How does a small helical protein hold on to a surface where oily and charged side chains sit side by side? That is the problem posed by this largely helical site on a hemerythrin-like domain-containing protein from Streptomyces. Every structure and every effect on binding described here comes from computational prediction, with nothing measured in the lab.

The target sequence: MGDTTKNAGALLYEEFVAIHEVLRRGTAMVADAYKALARGDEVDPGELAEAARWLLAFTHAHHRAEDDVFWPLLHALYPRQKTELAELSAEHAVLDQALNDLEAAALGPSHRDGEPSPGPTGRASEAATRVRDIMAGHLAAEEAVVEGLFPGVPEADVVWLREAFIQGSPRFGLHLMFGLLEDPEPARGQDLLRENFPPALRDAREGLLEQYRITREALAA

The starting design, a 90-residue minibinder: MSKELVRFIKNGKKFYEENLEDAKKAVEEYVETGKVNLDVVEVKLNAMSNNLSEYIEEVKDDPELKELKEELEDLLEEVEKVLKEVKKLK

The two are predicted to dock like this:
Amino acid sequence: MGDTTKNAGALLYEEFVAIHEVLRRGTAMVADAYKALARGDEVDPGELAEAARWLLAFTHAHHRAEDDVFWPLLHALYPRQKTELAELSAEHAVLDQALNDLEAAALGPSHRDGEPSPGPTGRASEAATRVRDIMAGHLAAEEAVVEGLFPGVPEADVVWLREAFIQGSPRFGLHLMFGLLEDPEPARGQDLLRENFPPALRDAREGLLEQYRITREALAA
Amino acid sequence: MSKELVRFIKNGKKFYEENLEDAKKAVEEYVETGKVNLDVVEVKLNAMSNNLSEYIEEVKDDPELKELKEELEDLLEEVEKVLKEVKKLK
């Protein structure tokens, strides 16, 4: 008896959890870096601002894919799950508010032209921490709902969902996504996720991981 | 507009052209058999409509991309026609 071949939907769930791990690790990375900056540690404020911008873009893209594609498709396949899926979408509004607060505190205009401005301090740290904490609860709620649903998704729809995710993903910060799939350890499902990346992206992996290491060092990792 | 972004949009356009053909076949199968989940088809068509609209916004002001813009608009029009048909059949 060889290994059971998992159905496409079960494999998609593992990839979904791997993307969620990027979000967990990304929100923690940004929160830890703003906390370090607020403590006076040597954190490169430009690299941190770029990481925060990436985190915002990546999270918004993920939520859009869920709200516009994933949840409606699951609702169409599982009409009885309408309430649970709607509750997950409502949680996106709460998280969106926390993300807006982080953006304003960390990336908004905060200084006059030509004068160095200390990066946002206690407010950015507090906002980033709130994003991290809300995200953790939200991702757990999503996983609890969809774990039993993804295995029943037909293979053609799984292929569609992957492409919709790829088409909606940010076109910058790829080194952060690749690094966070492996740091501190390889996320469950990351091999499956990478196998479905476009070939040019798969071929760039080692270079992206080197860029990630440089970024983590700049964030006082 | 960067060459990589244009290539990305063209790849997405091609993917949606193929899925539009699949949606048309699904509508025909529904009419013949009644055994197609039109809610799934509708979700896919809505997603294509939204994303094509975004592509059009991204290219609309670049005169070198006028032909691509027109192709995206033509595709969007076809997607919306099939979407209307799906909604009538439900």

Each mutant is built on the current lead, the best design so far, and compared with it. All replacements are in the binder.

## Position 48

What does M48→F do in helix 2? It ranks worse. Methionine and phenylalanine both rest against target W160, so the ring gains no new partner, and the flexible chain may simply fit better.

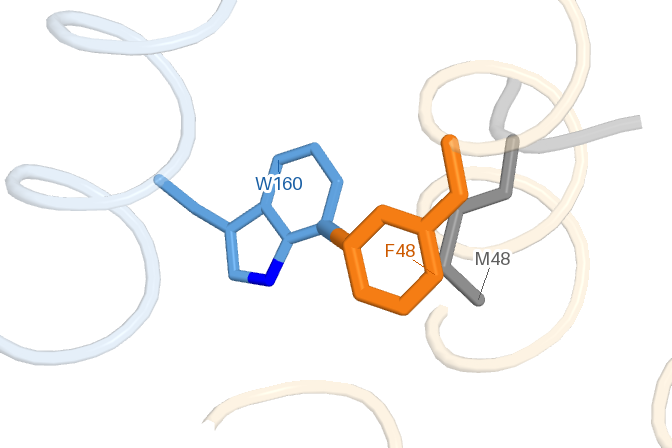
M48→F beside target W160, with the old side chain gray, the new one orange and the target blue. Only one of the repeated predictions is pictured each time, with dashes for its possible hydrogen bonds; the description keeps to bonds found in a majority of the models.

## Positions 16 and 39

How do Y16→M and D39→N fare together? Predicted binding is essentially unchanged, and the starting design stays. In helix 1, methionine loses the tyrosine's contact with target W160, while in helix 2, asparagine meets target A76 just as aspartate does.

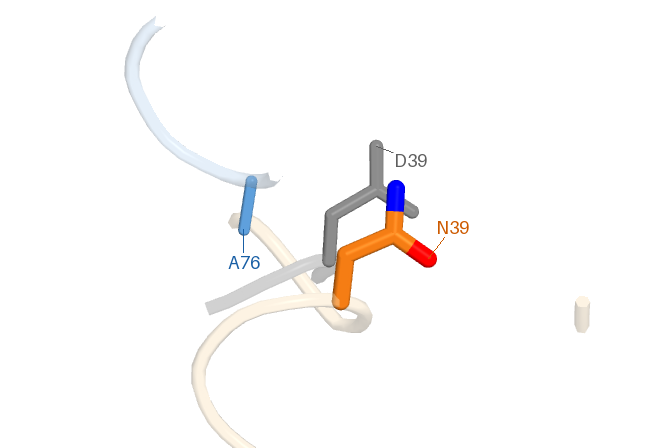
D39→N beside target A76.

## Position 22

What about D22→V in helix 1? The mutant ranks better and becomes the current lead. Neither side chain has a lasting contact with the target, and binder E54 loses its salt bridge to target R64, so the contacts do not explain the gain.

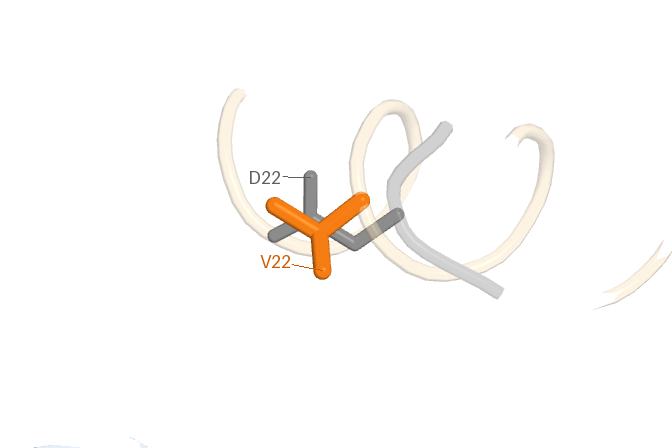
D22→V, with no target residue near enough to show.

## Positions 48 and 58

What happens when M48→F is paired with E58→Q? Predicted binding is greatly reduced. Position 48 still lies against target W160, but neutral glutamine, farther along helix 2, gives up the salt bridge that E58 makes to target R171 in the current lead. Both replacements may contribute.

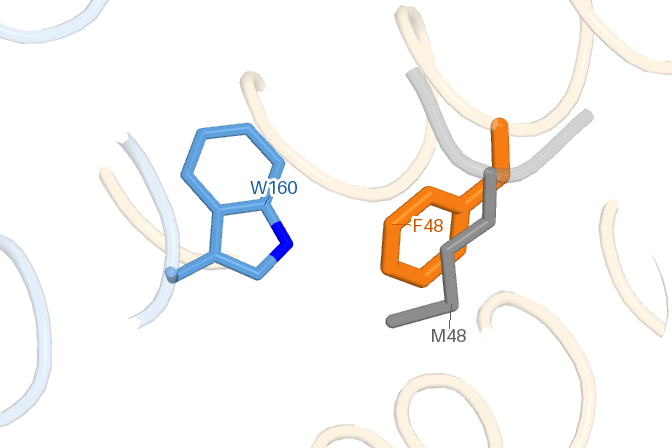
M48→F next to target W160.

## Positions 15 and 50

Where do F15→S and N50→Y leave the design? It ranks far lower. In helix 1, F15 covers target W160 and E163, whereas the small serine only grazes E163. In helix 2, the new tyrosine gains a contact with target R64. Losing the F15 ring is a plausible cause, though the two effects cannot be separated.

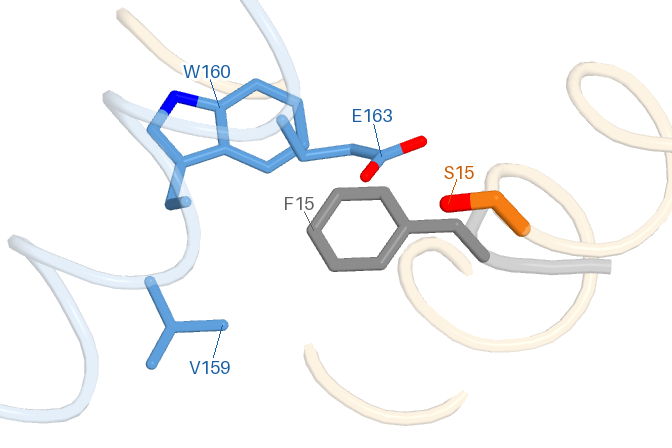
F15→S with target V159, W160 and E163.

## Position 40

How does helix 2 take V40→D? The predicted effect is strongly negative. Valine sits against target L77, and with aspartate the binder can no longer be placed reliably. Burying a charge beside leucine would probably strip away its water and offer nothing in return.

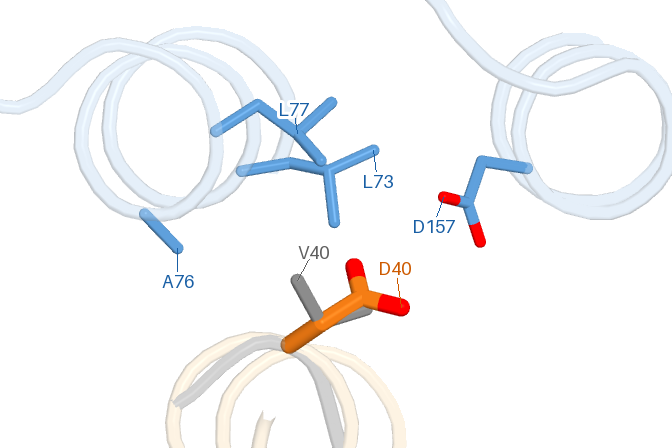
V40→D overlaid on the earlier design's pose, with target L73, A76, L77 and D157.

## Position 15

What does one extra hydroxyl, F15→Y, change? The mutant ranks lower. Tyrosine keeps the contacts with target W160 and E163 and adds a hydrogen bond to the backbone of target V159. The contacts alone do not explain the decline, though that bond may fail to repay the cost of taking a hydroxyl out of water.

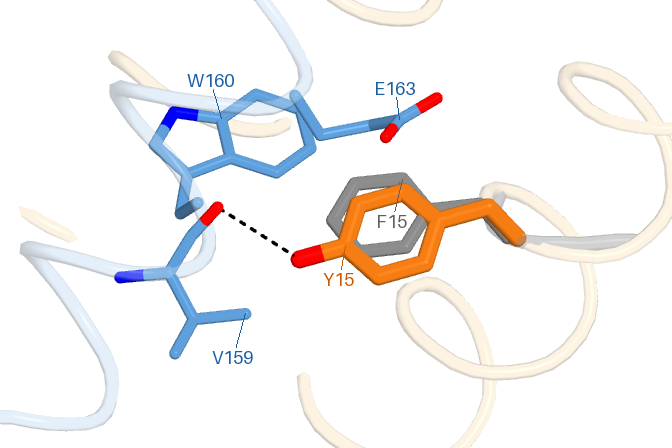
F15→Y with target V159, W160 and E163.

## Positions 15 and 58

And F15→Y together with E58→H? This pair ranks far worse. Tyrosine still meets target W160 and E163, now without the hydrogen bond. Target R171 loses both its salt bridge to position 58 and its contact with binder L5. Since F15→Y alone costs less, the glutamate appears to matter.

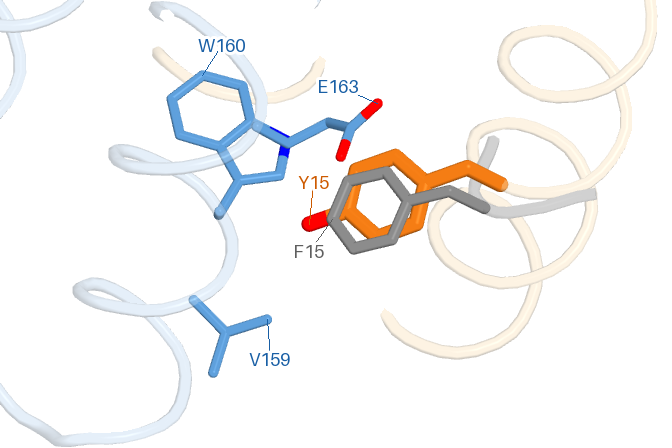
F15→Y near target V159, W160 and E163.

## Position 43

What comes of V43→F in helix 2? Predicted binding is sharply reduced. Valine nestles against target P72 and L73, while the mutant yields no dependable model of the complex. Both side chains are hydrophobic, which suggests the ring is too large for the space.

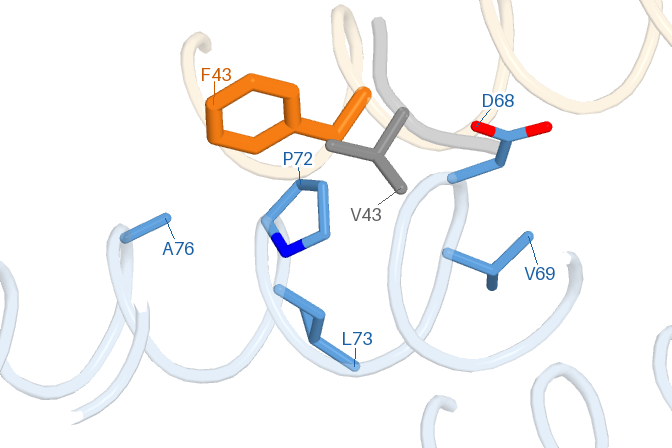
V43→F with target D68, V69, P72, L73 and A76.

## Positions 15 and 16

How do the neighboring replacements F15→M and Y16→F perform? They rank much lower. Position 16 stays on target W160, but position 15 leaves it, touching target E163 and Q167. Binder N19 gains a hydrogen bond to target E163. Poorer coverage of the tryptophan may be responsible, although neither replacement is tested alone.

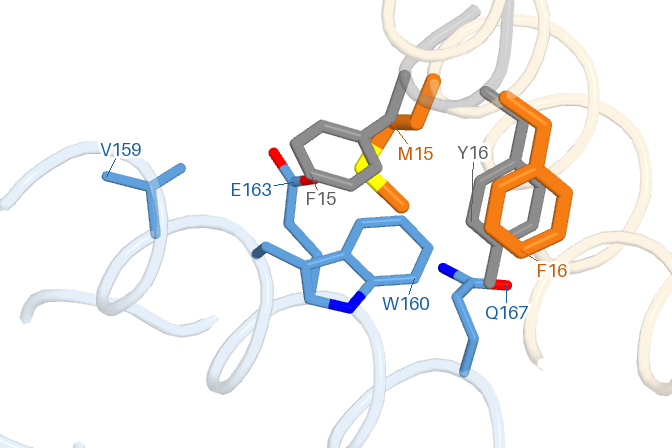
F15→M and Y16→F with target V159, W160, E163 and Q167.

## Position 16

What does Y16→R do? Its predicted effect is negative. Tyrosine lies against target W160, whereas arginine only brushes target Q167. Binder N19 and M48 also lose touch with W160, and binder Y55 loses its hydrogen bond to Q167, so the long, charged side chain seems to unsettle the surrounding interface.

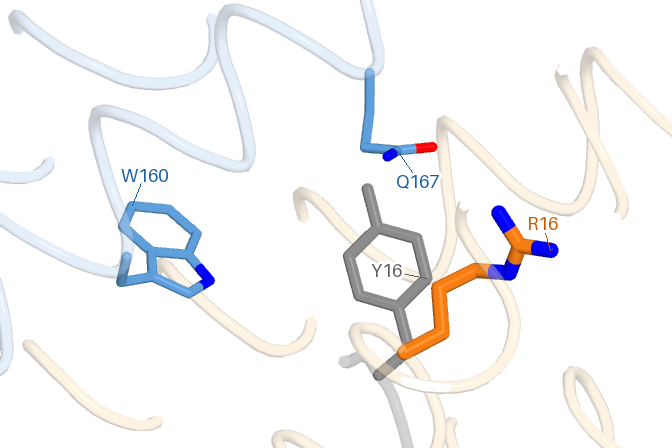
Y16→R with target W160 and Q167.

## Position 44

How does K44→F play out in helix 2? It ranks far worse. Lysine does two jobs, forming a salt bridge with target D157 and leaning on target W160. With phenylalanine, the binder's placement becomes uncertain, perhaps because a rigid, uncharged ring cannot serve both partners.

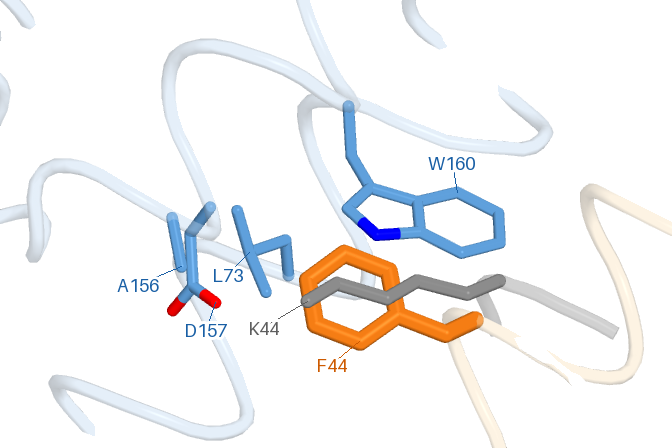
K44→F with target L73, A156, D157 and W160.

## Position 5

What follows from L5→T, early in helix 1? Predicted binding is improved, and T5 joins V22 in the current lead. Leucine presses against target R171, which threonine hardly reaches. A smaller, polar residue may suit this charged neighborhood, but the contacts offer no firm explanation.

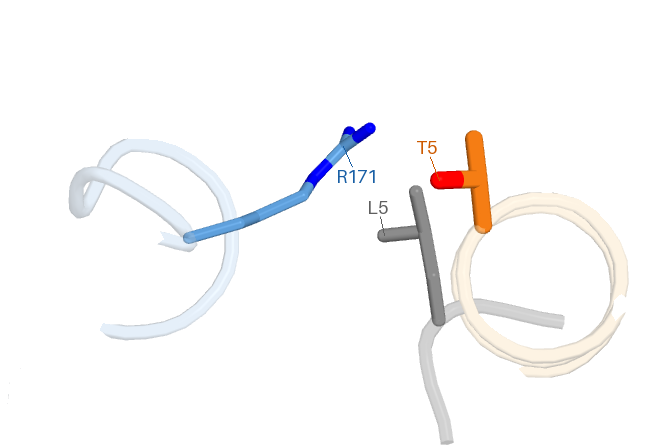
L5→T beside target R171.

## Position 15 again

How does a branched side chain, F15→I, compare? It ranks worse. Isoleucine misses target W160 and only skims target E163 and Q167. Binder N19 also loses W160, although binder V40 picks up target L73. Being hydrophobic seems insufficient here without the reach of a flat ring.

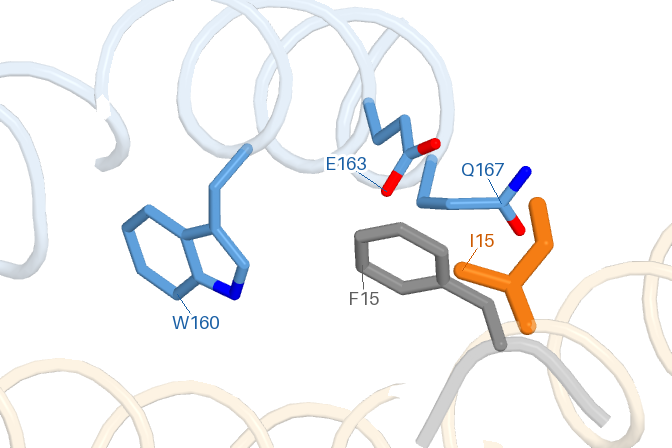
F15→I with target W160, E163 and Q167.

## Position 55

What if Y55→F removes a hydroxyl from helix 2? The mutant ranks about the same and is not carried forward. The hydrogen bond to target Q167 gives way to a faint contact, while binder F8 gains target I166. That bond appears dispensable, or else the new packing offsets its loss.

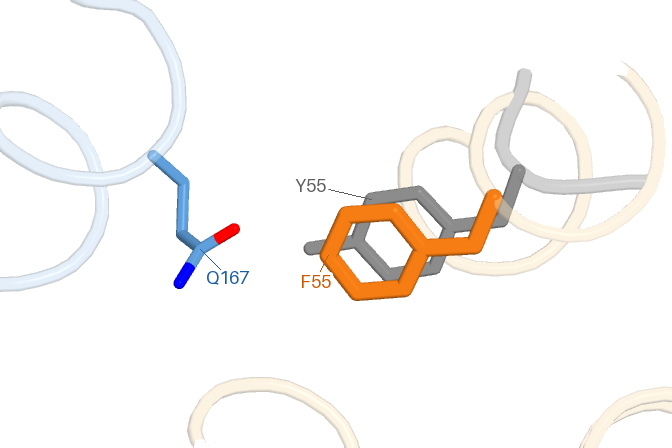
Y55→F beside target Q167.

## Positions 11 and 47

What do N11→R and A47→M do together? The mutant ranks higher and becomes the current lead. In helix 1, asparagine has no steady partner, but arginine forms a salt bridge with target E163 and lies against target I166. In helix 2, alanine touches only target W160, while the longer methionine also reaches target V69, E163 and A164.

Binder F15 and V43 gain contacts with target V159 and V69, respectively. Charge pairing and fuller packing could both help, so neither replacement gets sole credit.

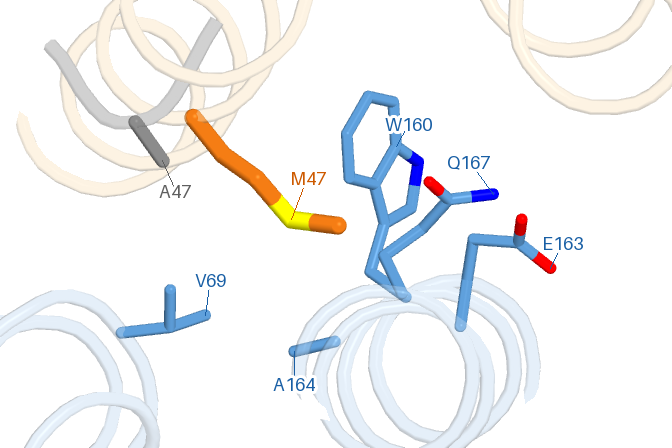
A47→M with target V69, W160, E163, A164 and Q167.

## What the predictions favor

The best design overall carries L5→T, N11→R, D22→V and A47→M. It ranks far better than the start, and its interface is predicted with confidence.

Its sequence: MSKETVRFIKRGKKFYEENLEVAKKAVEEYVETGKVNLDVVEVKLNMMSNNLSEYIEEVKDDPELKELKEELEDLLEEVEKVLKEVKKLK

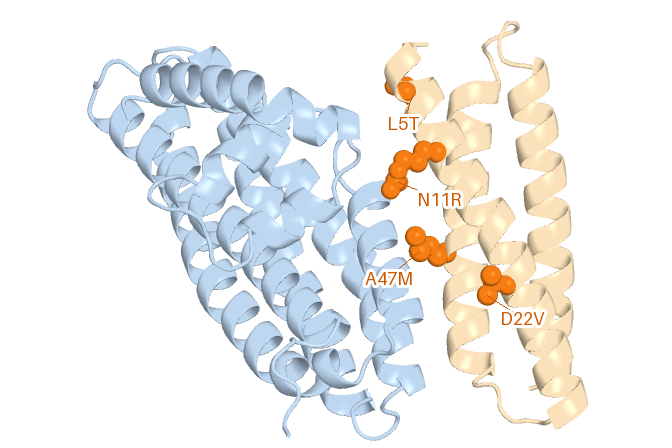
The final complex, with the target pale blue, the binder pale orange and side chains that differ from the start as orange spheres.

The modelled interface centers on target W160, surrounded by binder F15, Y16, N19, K44, M47 and M48. The predictions favor phenylalanine at 15 over tyrosine or isoleucine, and methionine at 48 over phenylalanine. Position 16 tolerates methionine, at least alongside D39→N, but does worse with arginine. Against target P72, L73 and L77, compact valines at binder positions 40 and 43 are preferred.

Around this core, the favored design pairs opposite charges: binder K44 with target D157, binder E58 with target R171, and binder R11, tested only together with M47, with target E163. Threonine at 5 and valine at 22 help for less obvious reasons. The changes to avoid, according to the predictions, are a negative charge at 40, a bulky ring at 43 or 44, and probably any loss of the glutamate at 58.